The surface the binder covers is a largely greasy helical face with polar loops along its edge. It belongs to a C_GCAxxG_C_C family protein from Flavobacteriales, and the sequence may be only one domain of it. The binder is a 71-residue minibinder made of three helices.

Target sequence: MPISCASEVVKNMGGNDEEVIMASGFAGGLGLSGNACGALSAAIWMNSLRWLKNHDAKSSYTNPLATNTLKTFNEQTECEISCKKITGSCFNSIKDHAEFIKYGGCKRLMTVLAESSV

Starting binder sequence: GLTEPQKQFKEYFEEAKEFLKKNPKMSLEWMRAMYHALYVAAKYYGIEELEDEAMEEFDRYSEKIEEEAKN

Here is the predicted structure of the unmutated complex.
Amino acid sequence: MPISCASEVVKNMGGNDEEVIMASGFAGGLGLSGNACGALSAAIWMNSLRWLKNHDAKSSYTNPLATNTLKTFNEQTECEISCKKITGSCFNSIKDHAEFIKYGGCKRLMTVLAESSV
Amino acid sequence: GLTEPQKQFKEYFEEAKEFLKKNPKMSLEWMRAMYHALYVAAKYYGIEELEDEAMEEFDRYSEKIEEEAKN
């Protein structure tokens, strides 16, 4: 499986293989659309998945880890959510995105998101 | 009026919904988790309309999960 921002975040958060594979779909601004940040989507999704395993429906209306992740993301990106605007690129393929990540693209963003989410 | 981060989040919310519709392989639990994440995010950005929408979807998927468990 090619490397992606989303799958690396979930992997670093301790996600299992199935969760890592599913998260890869968020990459490149939600399926390479250049839109919403896939790393953010993966992080808040994984936070909620783990939260819901440990809390019943009545307790699920709050998740302090997701709030912290959103705060950290906005501090890092100066409130920019769009992958295209954050990276300056709209990736044409999974391969192009994988190369971007392989050579250090979004590395700090991915690191702070994974760390804020645990 | 909405702030610039709020406008961007509204776009994100709609894009996330479309992404979820196009990925039918996601389990009901994974769909529910994403709508919970969207609920928390909508609350963080202070967009009550989206907060309510995400909670409604979260509840709907919770009901689907309960129904599936009975079968």
């Amino acid at each position: 499986m090619p490397i992606s921002c989303a799958s690396e975040v979930v992997k670093n958060m301790g996600g299992n293989d199935e969760e890592v594979i599913m998260a890869s779909g968020f990459a490149g601004g939600l399926g390479l659309s250049g839109n919403a940040c896939g790393a953010l989507s993966a992080a808040i999704w994984m936070n909620s998945l783990r939260w819901l395993k440990n809390h019943d429906a009545k307790s699920s209306y709050t998740n302090p880890l997701a709030t912290n992740t959103l705060k950290t993301f906005n501090e890092q990106t100066e409130c920019e959510i769009s992958c295209k605007k954050i990276t300056g690129s709209c990736f044409n393929s999974i391969k192009d995105h994988a190369e971007f990540i392989k050579y250090g693209g979004c590395k700090r963003l991915m690191t702070v998101l994974a760390e804020s989410s645990v | 009026g909405l702030t610039e981060p709020q406008k961007q989040f509204k776009e994100y919310f709609e894009e996330a919904k479309e992404f979820l519709k196009k990925n039918p392989k996601m389990s009901l639990e994974w769909m529910r988790a994403m709508y919970h994440a969207l609920y928390v995010a909508a609350k963080y950005y202070g967009i009550e309309e989206l907060e309510d929408e995400a909670m409604e979807e979260f509840d709907r998927y919770s009901e689907k999960i309960e129904e599936e468990a009975k079968n």

On the target, helix residues M22, F26, I44, W45, L49, L52 and L70 supply most of the greasy surface, with S48 and N74 as polar points among them. The loops add L30, N35, A36, C79, E80 and I81.

The binder's helix 1 runs along the loops. Its P5 rests on C79, its Q8 and Y12 reach I81, its E15 meets N35 and A36, and its F19 sits against G25, F26 and L30. Helix 2 crosses the greasy helices with W30, A33, M34, H36, A37, V40, A41, Y44 and Y45. Helix 3 adds F58 against L52.

No binding has been tested at the bench: the structures and the outcomes below are all computed by a model.

## Trial 1: P5G + F19T + R32V

P5G + F19T + R32V is predicted to be strongly unfavorable for binding, so the running best remains the starting design. P5 and F19 sit on helix 1, against C79 and against G25, F26 and L30 respectively; R32, on helix 2, only grazes L52. The model can't place the variant confidently, so there are no new contacts to compare. A likely contributor is F19T, since threonine is smaller and more polar than the phenylalanine that fills this greasy spot, but the three mutations are not separated.

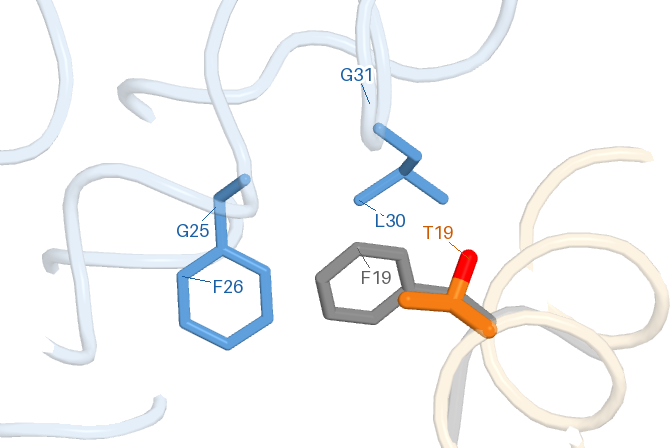
Close-up of F19T laid onto the earlier design's pose, with the old side chain gray, the new one orange and target residues G25, F26, L30 and G31 blue. In every panel, a dashed line is a polar contact in that particular model; the text follows the consensus of the predictions, so the two can differ.

## Trial 2: A33Y + F58K

Relative to the running best, A33Y + F58K is predicted to greatly weaken the association with the target, and it is not carried forward. A33 is a small helix 2 residue lying on S48 and L49, while F58, on helix 3, covers L52. The variant's position on the target is too uncertain to interpret. Perhaps the bulk of tyrosine is hard to fit where alanine sat, or lysine's charge suits L52 poorly; the pair can't say which.

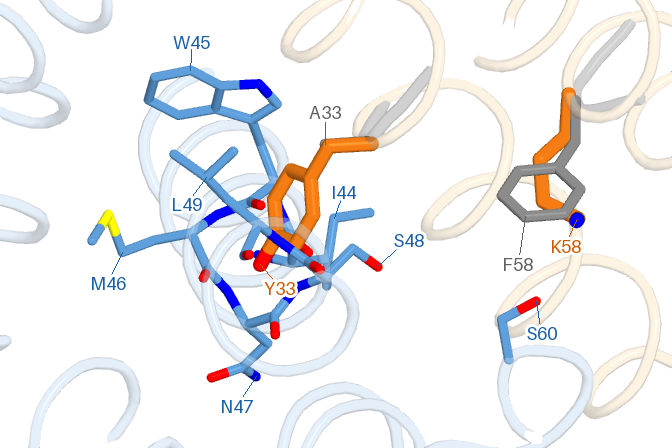
Close-up of A33Y and F58K laid onto the earlier design's pose, with target residues including I44, W45, S48, L49 and S60.

## Trial 3: F19V + A41E + Y44F

The F19V + A41E + Y44F combination is predicted to compromise affinity for the target, and the running best is unchanged. V19 now only brushes G25 and F26 and no longer reaches L30, probably because valine is smaller than phenylalanine. On helix 2, E41 keeps A41's contact with L70 and adds I44. F44 holds L70 and K71, trades T67 for N74, and lacks tyrosine's hydroxyl. Elsewhere, P5 loses C79 and E15 loses its hydrogen bond to the backbone of A36. The share of each mutation is unknown.

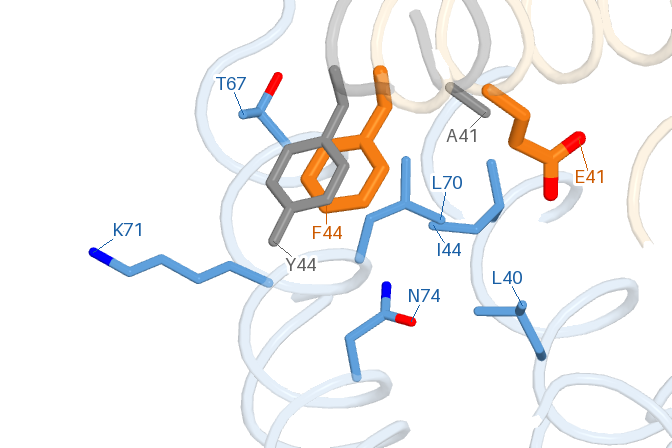
Close-up of Y44F and A41E, with target residues L40, I44, T67, L70, K71 and N74.

## Trial 4: H36W + A37S

Against the target, the H36W + A37S variant is predicted to perform far worse than the running best, which therefore stays. Both residues are on helix 2. H36 hydrogen-bonds to S48 and also touches L52; A37 lies on I44, and its backbone hydrogen-bonds to S48. With the variant, the predicted complex is no longer reliable enough to show what replaces these contacts. One plausible problem is tryptophan's size at a position where histidine makes a polar contact, though A37S may matter too.

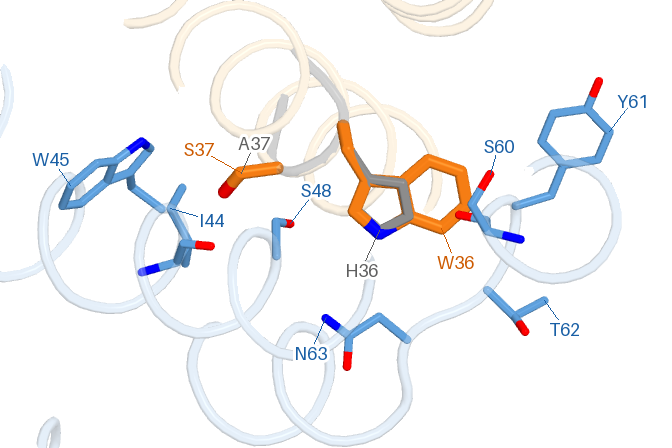
Close-up of H36W and A37S laid onto the earlier design's pose, with target residues I44, W45, S48, S60, Y61, T62 and N63.

## Trial 5: A16I + S62T

Variant A16I + S62T -> predicted affinity gain, and it becomes the new running best. On helix 1, A16 merely grazes L30, whereas I16 lies firmly against it. On helix 3, S62 has no steady contact and T62 just grazes A57. Nearby, Y12 gains L40, M34 gains I44, and Q8 gains a hydrogen bond to the backbone of C79. The larger greasy side chain at 16 probably covers L30 better, although S62T arrives with it and is not tested alone.

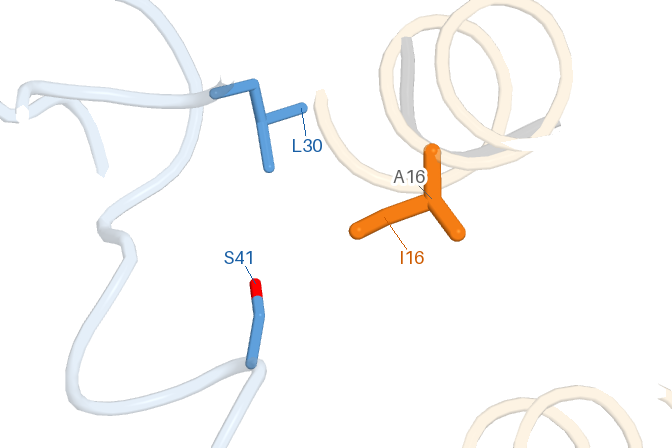
Close-up of A16I, with target residues L30 and S41.

## Trial 6: E15R + A37G

E15R + A37G is predicted to be unfavorable for binding, so the running best keeps E15 and A37. R15 still touches N35 but loses the hydrogen bond that E15 makes to the backbone of A36. G37 keeps its backbone hydrogen bond to S48 but gives up the contact with I44, presumably because glycine has no side chain to offer. Q8 also loses its bond to the backbone of C79. Either mutation could account for the drop.

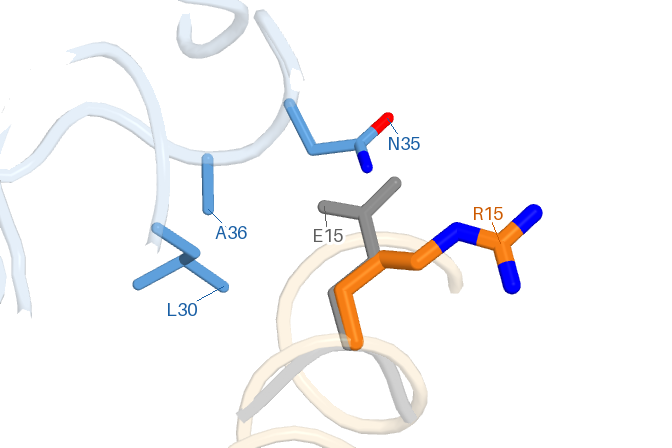
Close-up of E15R, with target residues L30, N35 and A36.

## Trial 7: A37Y + K43Y

Relative to the running best, A37Y + K43Y is predicted to weaken the association with the target by a large margin, and it is dropped. A37 is the helix 2 alanine on I44; K43, further along the same helix, only skims T62 of the target. No trustworthy arrangement of the variant emerges, so its contacts stay unknown. Tyrosine's bulk may be hard to accommodate where alanine meets I44, but K43Y is not ruled out.

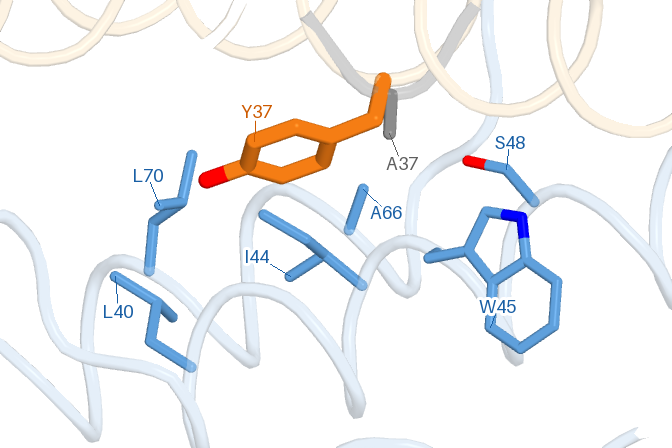
Close-up of A37Y, with target residues L40, I44, W45, S48, A66 and L70.

## Trial 8: R32I + Y44W

The R32I + Y44W combination is predicted to compromise affinity for the target severely, leaving the running best in place. R32 lightly touches L52 and A57 from helix 2. Y44, near that helix's end, covers T67, L70 and K71. The variant yields no dependable complex. Tryptophan is aromatic like tyrosine but larger, so size may be a difficulty at 44; the contacts neither confirm this nor clear R32I.

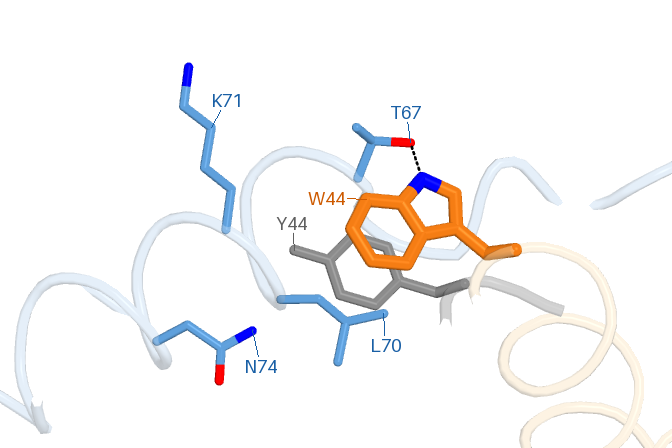
Close-up of Y44W, with target residues T67, L70, K71 and N74.

## Trial 9: I16Y + A37Q

Against the target, the I16Y + A37Q variant is predicted to perform far worse than the running best, and neither mutation is kept. I16 covers L30 from helix 1, and A37 covers I44 from helix 2. The model is unsure where the altered binder sits, so the new side chains can't be followed. Glutamine is both longer and more polar than alanine, which may suit I44 badly, but I16Y could equally be at fault.

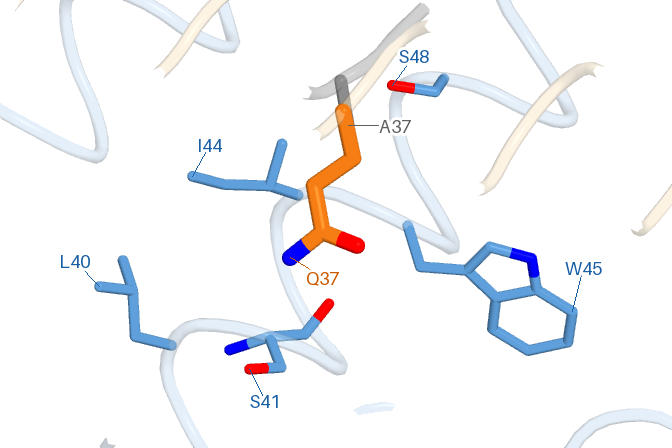
Close-up of A37Q, with target residues L40, S41, I44, W45 and S48.

## Trial 10: Q8K + E15D

Variant Q8K + E15D -> predicted affinity gain, and it is the new running best. Q8 hydrogen-bonds to the backbone of C79 and I81 and touches I81. K8 gives these up for a salt bridge with the target's E80, a pairing of opposite charges that may favor the change. D15, one carbon shorter than E15, keeps both the contact with N35 and the hydrogen bond to the backbone of A36. How much each mutation contributes is not known.

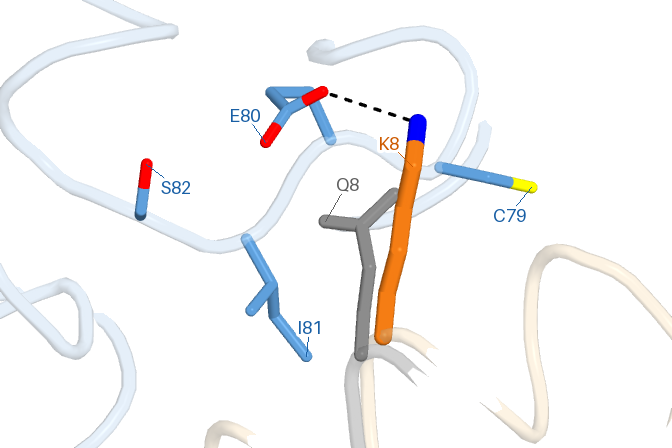
Close-up of Q8K, with target residues C79, E80, I81 and S82.

## Trial 11: F19M + A37G

F19M + A37G is predicted to be unfavorable for binding, and the running best is retained. M19 stays against F26 and L30 but loses G25. G37 again keeps its backbone hydrogen bond to S48 and loses I44. M34 lets go of I44 as well, while F9 gains I81. The reduced cover over I44 probably hurts, though the flexible methionine in place of an aromatic ring may also contribute.

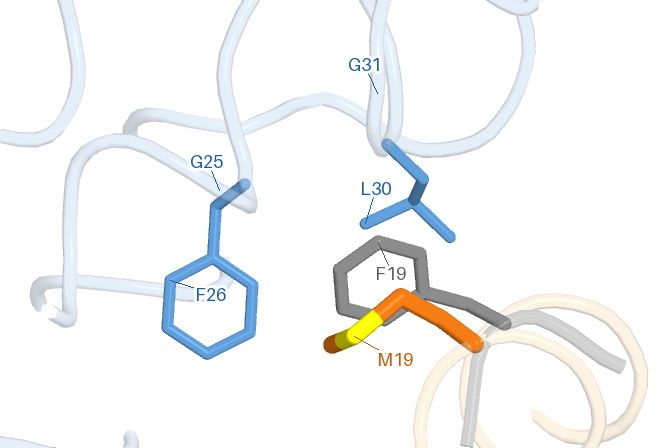
Close-up of F19M, with target residues G25, F26, L30 and G31.

## Trial 12: D15K + R32W

Relative to the running best, D15K + R32W is predicted to weaken the association with the target, so both are left out. K15 still touches N35 but lacks D15's hydrogen bond to the backbone of A36, a loss that may well matter. W32 keeps R32's contact with L52 and adds A57. E29 gains a salt bridge with the target's K53, while M34 loses I44. The added contacts do not bring a predicted gain, and the two mutations remain entangled.

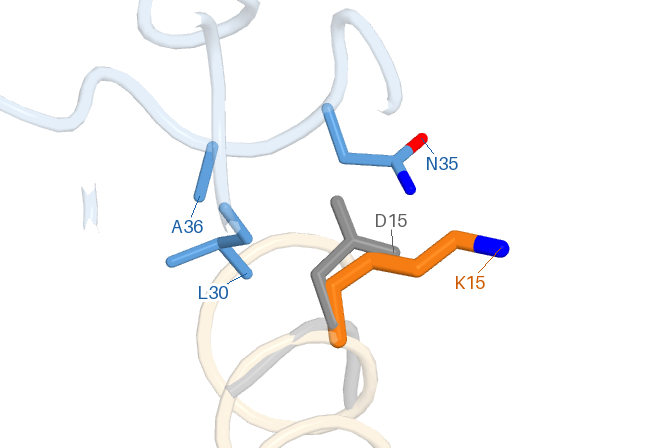
Close-up of D15K, with target residues L30, N35 and A36.

## Trial 13: D15E + A37D + K43L

The D15E + A37D + K43L combination is predicted to compromise affinity for the target heavily, and the running best stands. D15 hydrogen-bonds to the backbone of A36, A37 lies on I44, and K43 has no steady contact. The variant's placement is too doubtful for its contacts to be read. A charged aspartate facing greasy I44 is a reasonable suspect. D15E seems a weaker one, since the starting design's glutamate made the same contacts there.

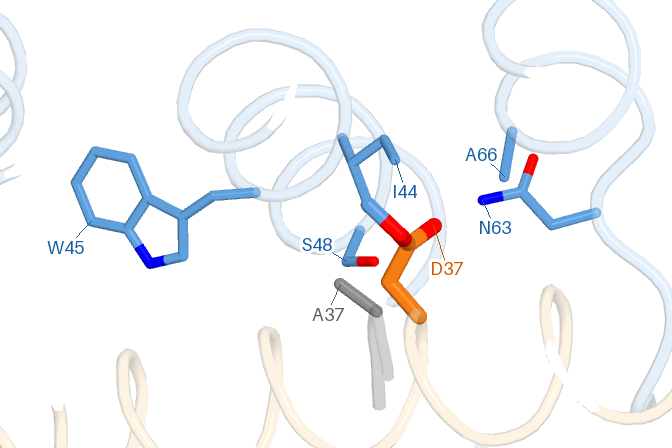
Close-up of A37D, with target residues I44, W45, S48, N63 and A66.

## Trial 14: E4K + R32Q + H36N

Against the target, the E4K + R32Q + H36N variant is predicted to perform better than the running best, and it takes over that role. Position 4 has no steady contact before or after. Q32 holds L52 just as R32 did. H36 bonds to S48 and touches W51 and L52; N36 keeps S48, drops the other two, and adds hydrogen bonds to N63 and to the backbone of S60. Asparagine's polar side chain seems well matched to these polar neighbors. F58 also gains S60, while M34 loses I44 and K8 now lies near the like-charged K85. The three mutations are not separated.

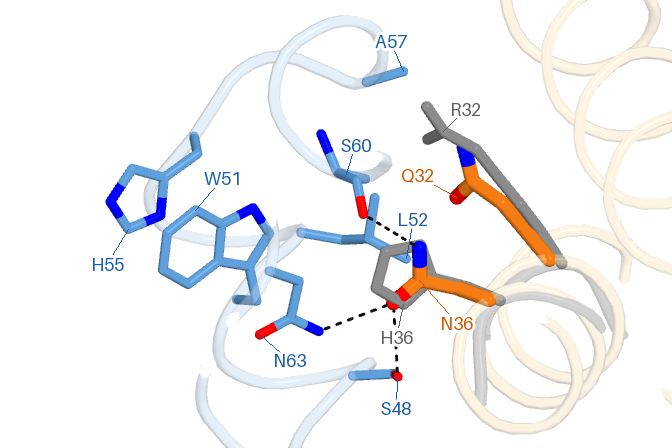
Close-up of H36N and R32Q, with target residues S48, W51, L52, H55, A57, S60 and N63.

## Trial 15: Y12W + Y44R

Variant Y12W + Y44R -> predicted affinity loss, and a large one, so the running best is unchanged. W12 keeps A36, I44, I81 and the hydrogen bond to S41, losing only L40. Y44 covers T67, L70 and K71, but R44 holds only T67. Arginine lacks tyrosine's ring and brings positive charge toward the target's lysine K71, which may explain part of the loss. K8 also loses I81, and A41 loses L70.

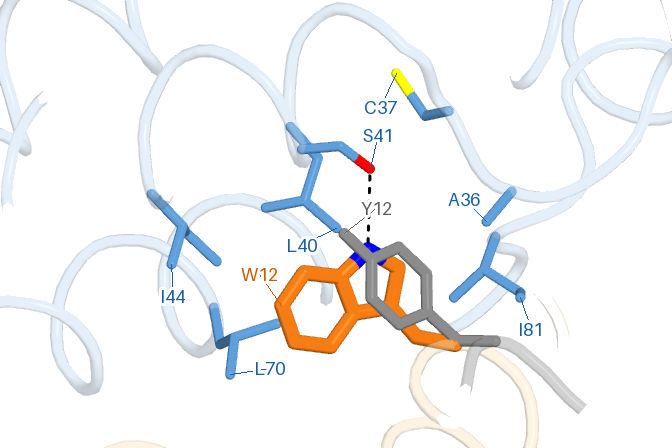
Close-up of Y12W, with target residues A36, C37, L40, S41, I44, L70 and I81.

## Trial 16: I16T + Q32A + M55Y

I16T + Q32A + M55Y is predicted to be strongly unfavorable for binding, and none of the three is carried forward. T16 and A32 only graze L30 and L52, where I16 and Q32 sat firmly. On helix 3, M55 rests on Y61, but Y55 finds no steady contact. D15 loses A36 and W30 loses its hydrogen bond to the backbone of M22, while D59 gains a salt bridge with the target's K58. Smaller side chains at 16 and 32 probably cover less greasy surface, but the blame can't be divided.

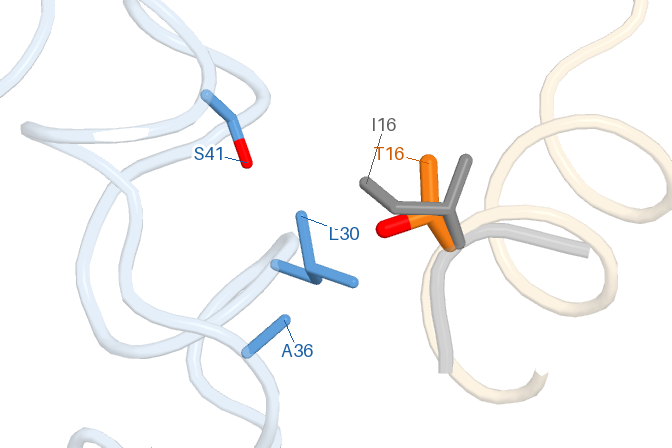
Close-up of I16T, with target residues L30, A36 and S41.

## Trial 17: K8D + D15M + W30V

Relative to the running best, K8D + D15M + W30V is predicted to weaken the association with the target greatly, and the running best holds. K8's salt bridge with E80 becomes a meeting of two negative charges, which is likely to be repulsive. M15 keeps N35 but loses A36 and the hydrogen bond to its backbone. V30 retains M22 and W45 but loses F26, along with W30's hydrogen bonds to the backbone of M22 and to W45. All three changes remove something, and their shares are unknown.

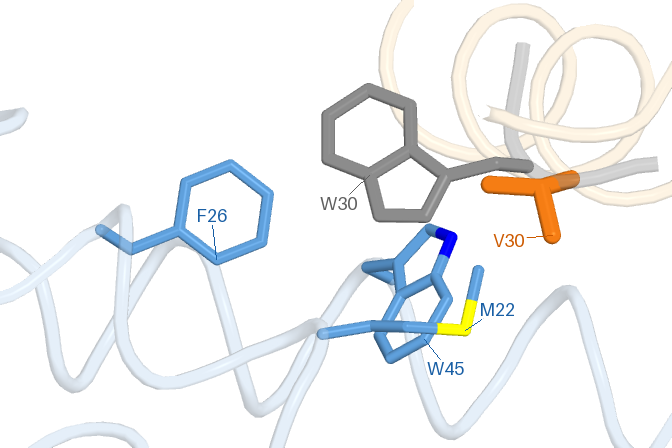
Close-up of W30V, with target residues M22, F26 and W45.

## The overall best

The best design is the one from trial 14. It carries E4K, Q8K, E15D, A16I, R32Q, H36N and S62T, and its predicted affinity is far better than the starting design's.

Final binder sequence: GLTKPQKKFKEYFEDIKEFLKKNPKMSLEWMQAMYNALYVAAKYYGIEELEDEAMEEFDRYTEKIEEEAKN

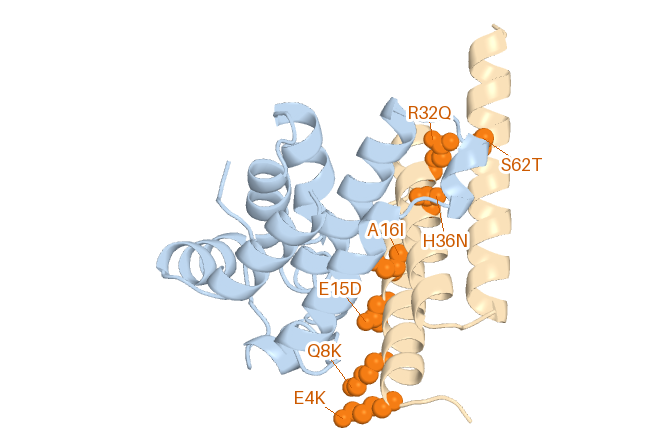
The whole final complex, with the target pale blue, the binder pale orange and the side chains that differ from the start shown as orange spheres.

## What this target wants from a binder

The predictions favor a helix 1 that matches the target's loops residue by residue. Position 8 suits a positive side chain facing E80, and a negative one there is best avoided. Position 15 suits a short acid that bonds to the backbone of A36; arginine, lysine and methionine all lose that bond. Position 16 favors isoleucine on L30, and position 19 favors phenylalanine over threonine, valine or methionine.

On helix 2, the predictions favor keeping alanine at 37, where it covers I44: glycine, serine, tyrosine, glutamine and aspartate all appear only in weaker variants. They also favor tryptophan at 30, a polar asparagine at 36 near S48, S60 and N63, and tyrosine at 44 over T67, L70 and K71. Position 32 does best with glutamine on L52, though the contacts don't explain why tryptophan there fails to help.

On helix 3, keeping M55 on Y61 and F58 on L52 looks prudent, though each was changed only once.

Nearly all these lessons come from mutations made together, so they are leanings rather than proofs. The broad pattern is to keep greasy side chains of the right size over the target's greasy helices, to place polar or charged ones only where a partner waits, and to avoid bulk or charge at the small position facing I44.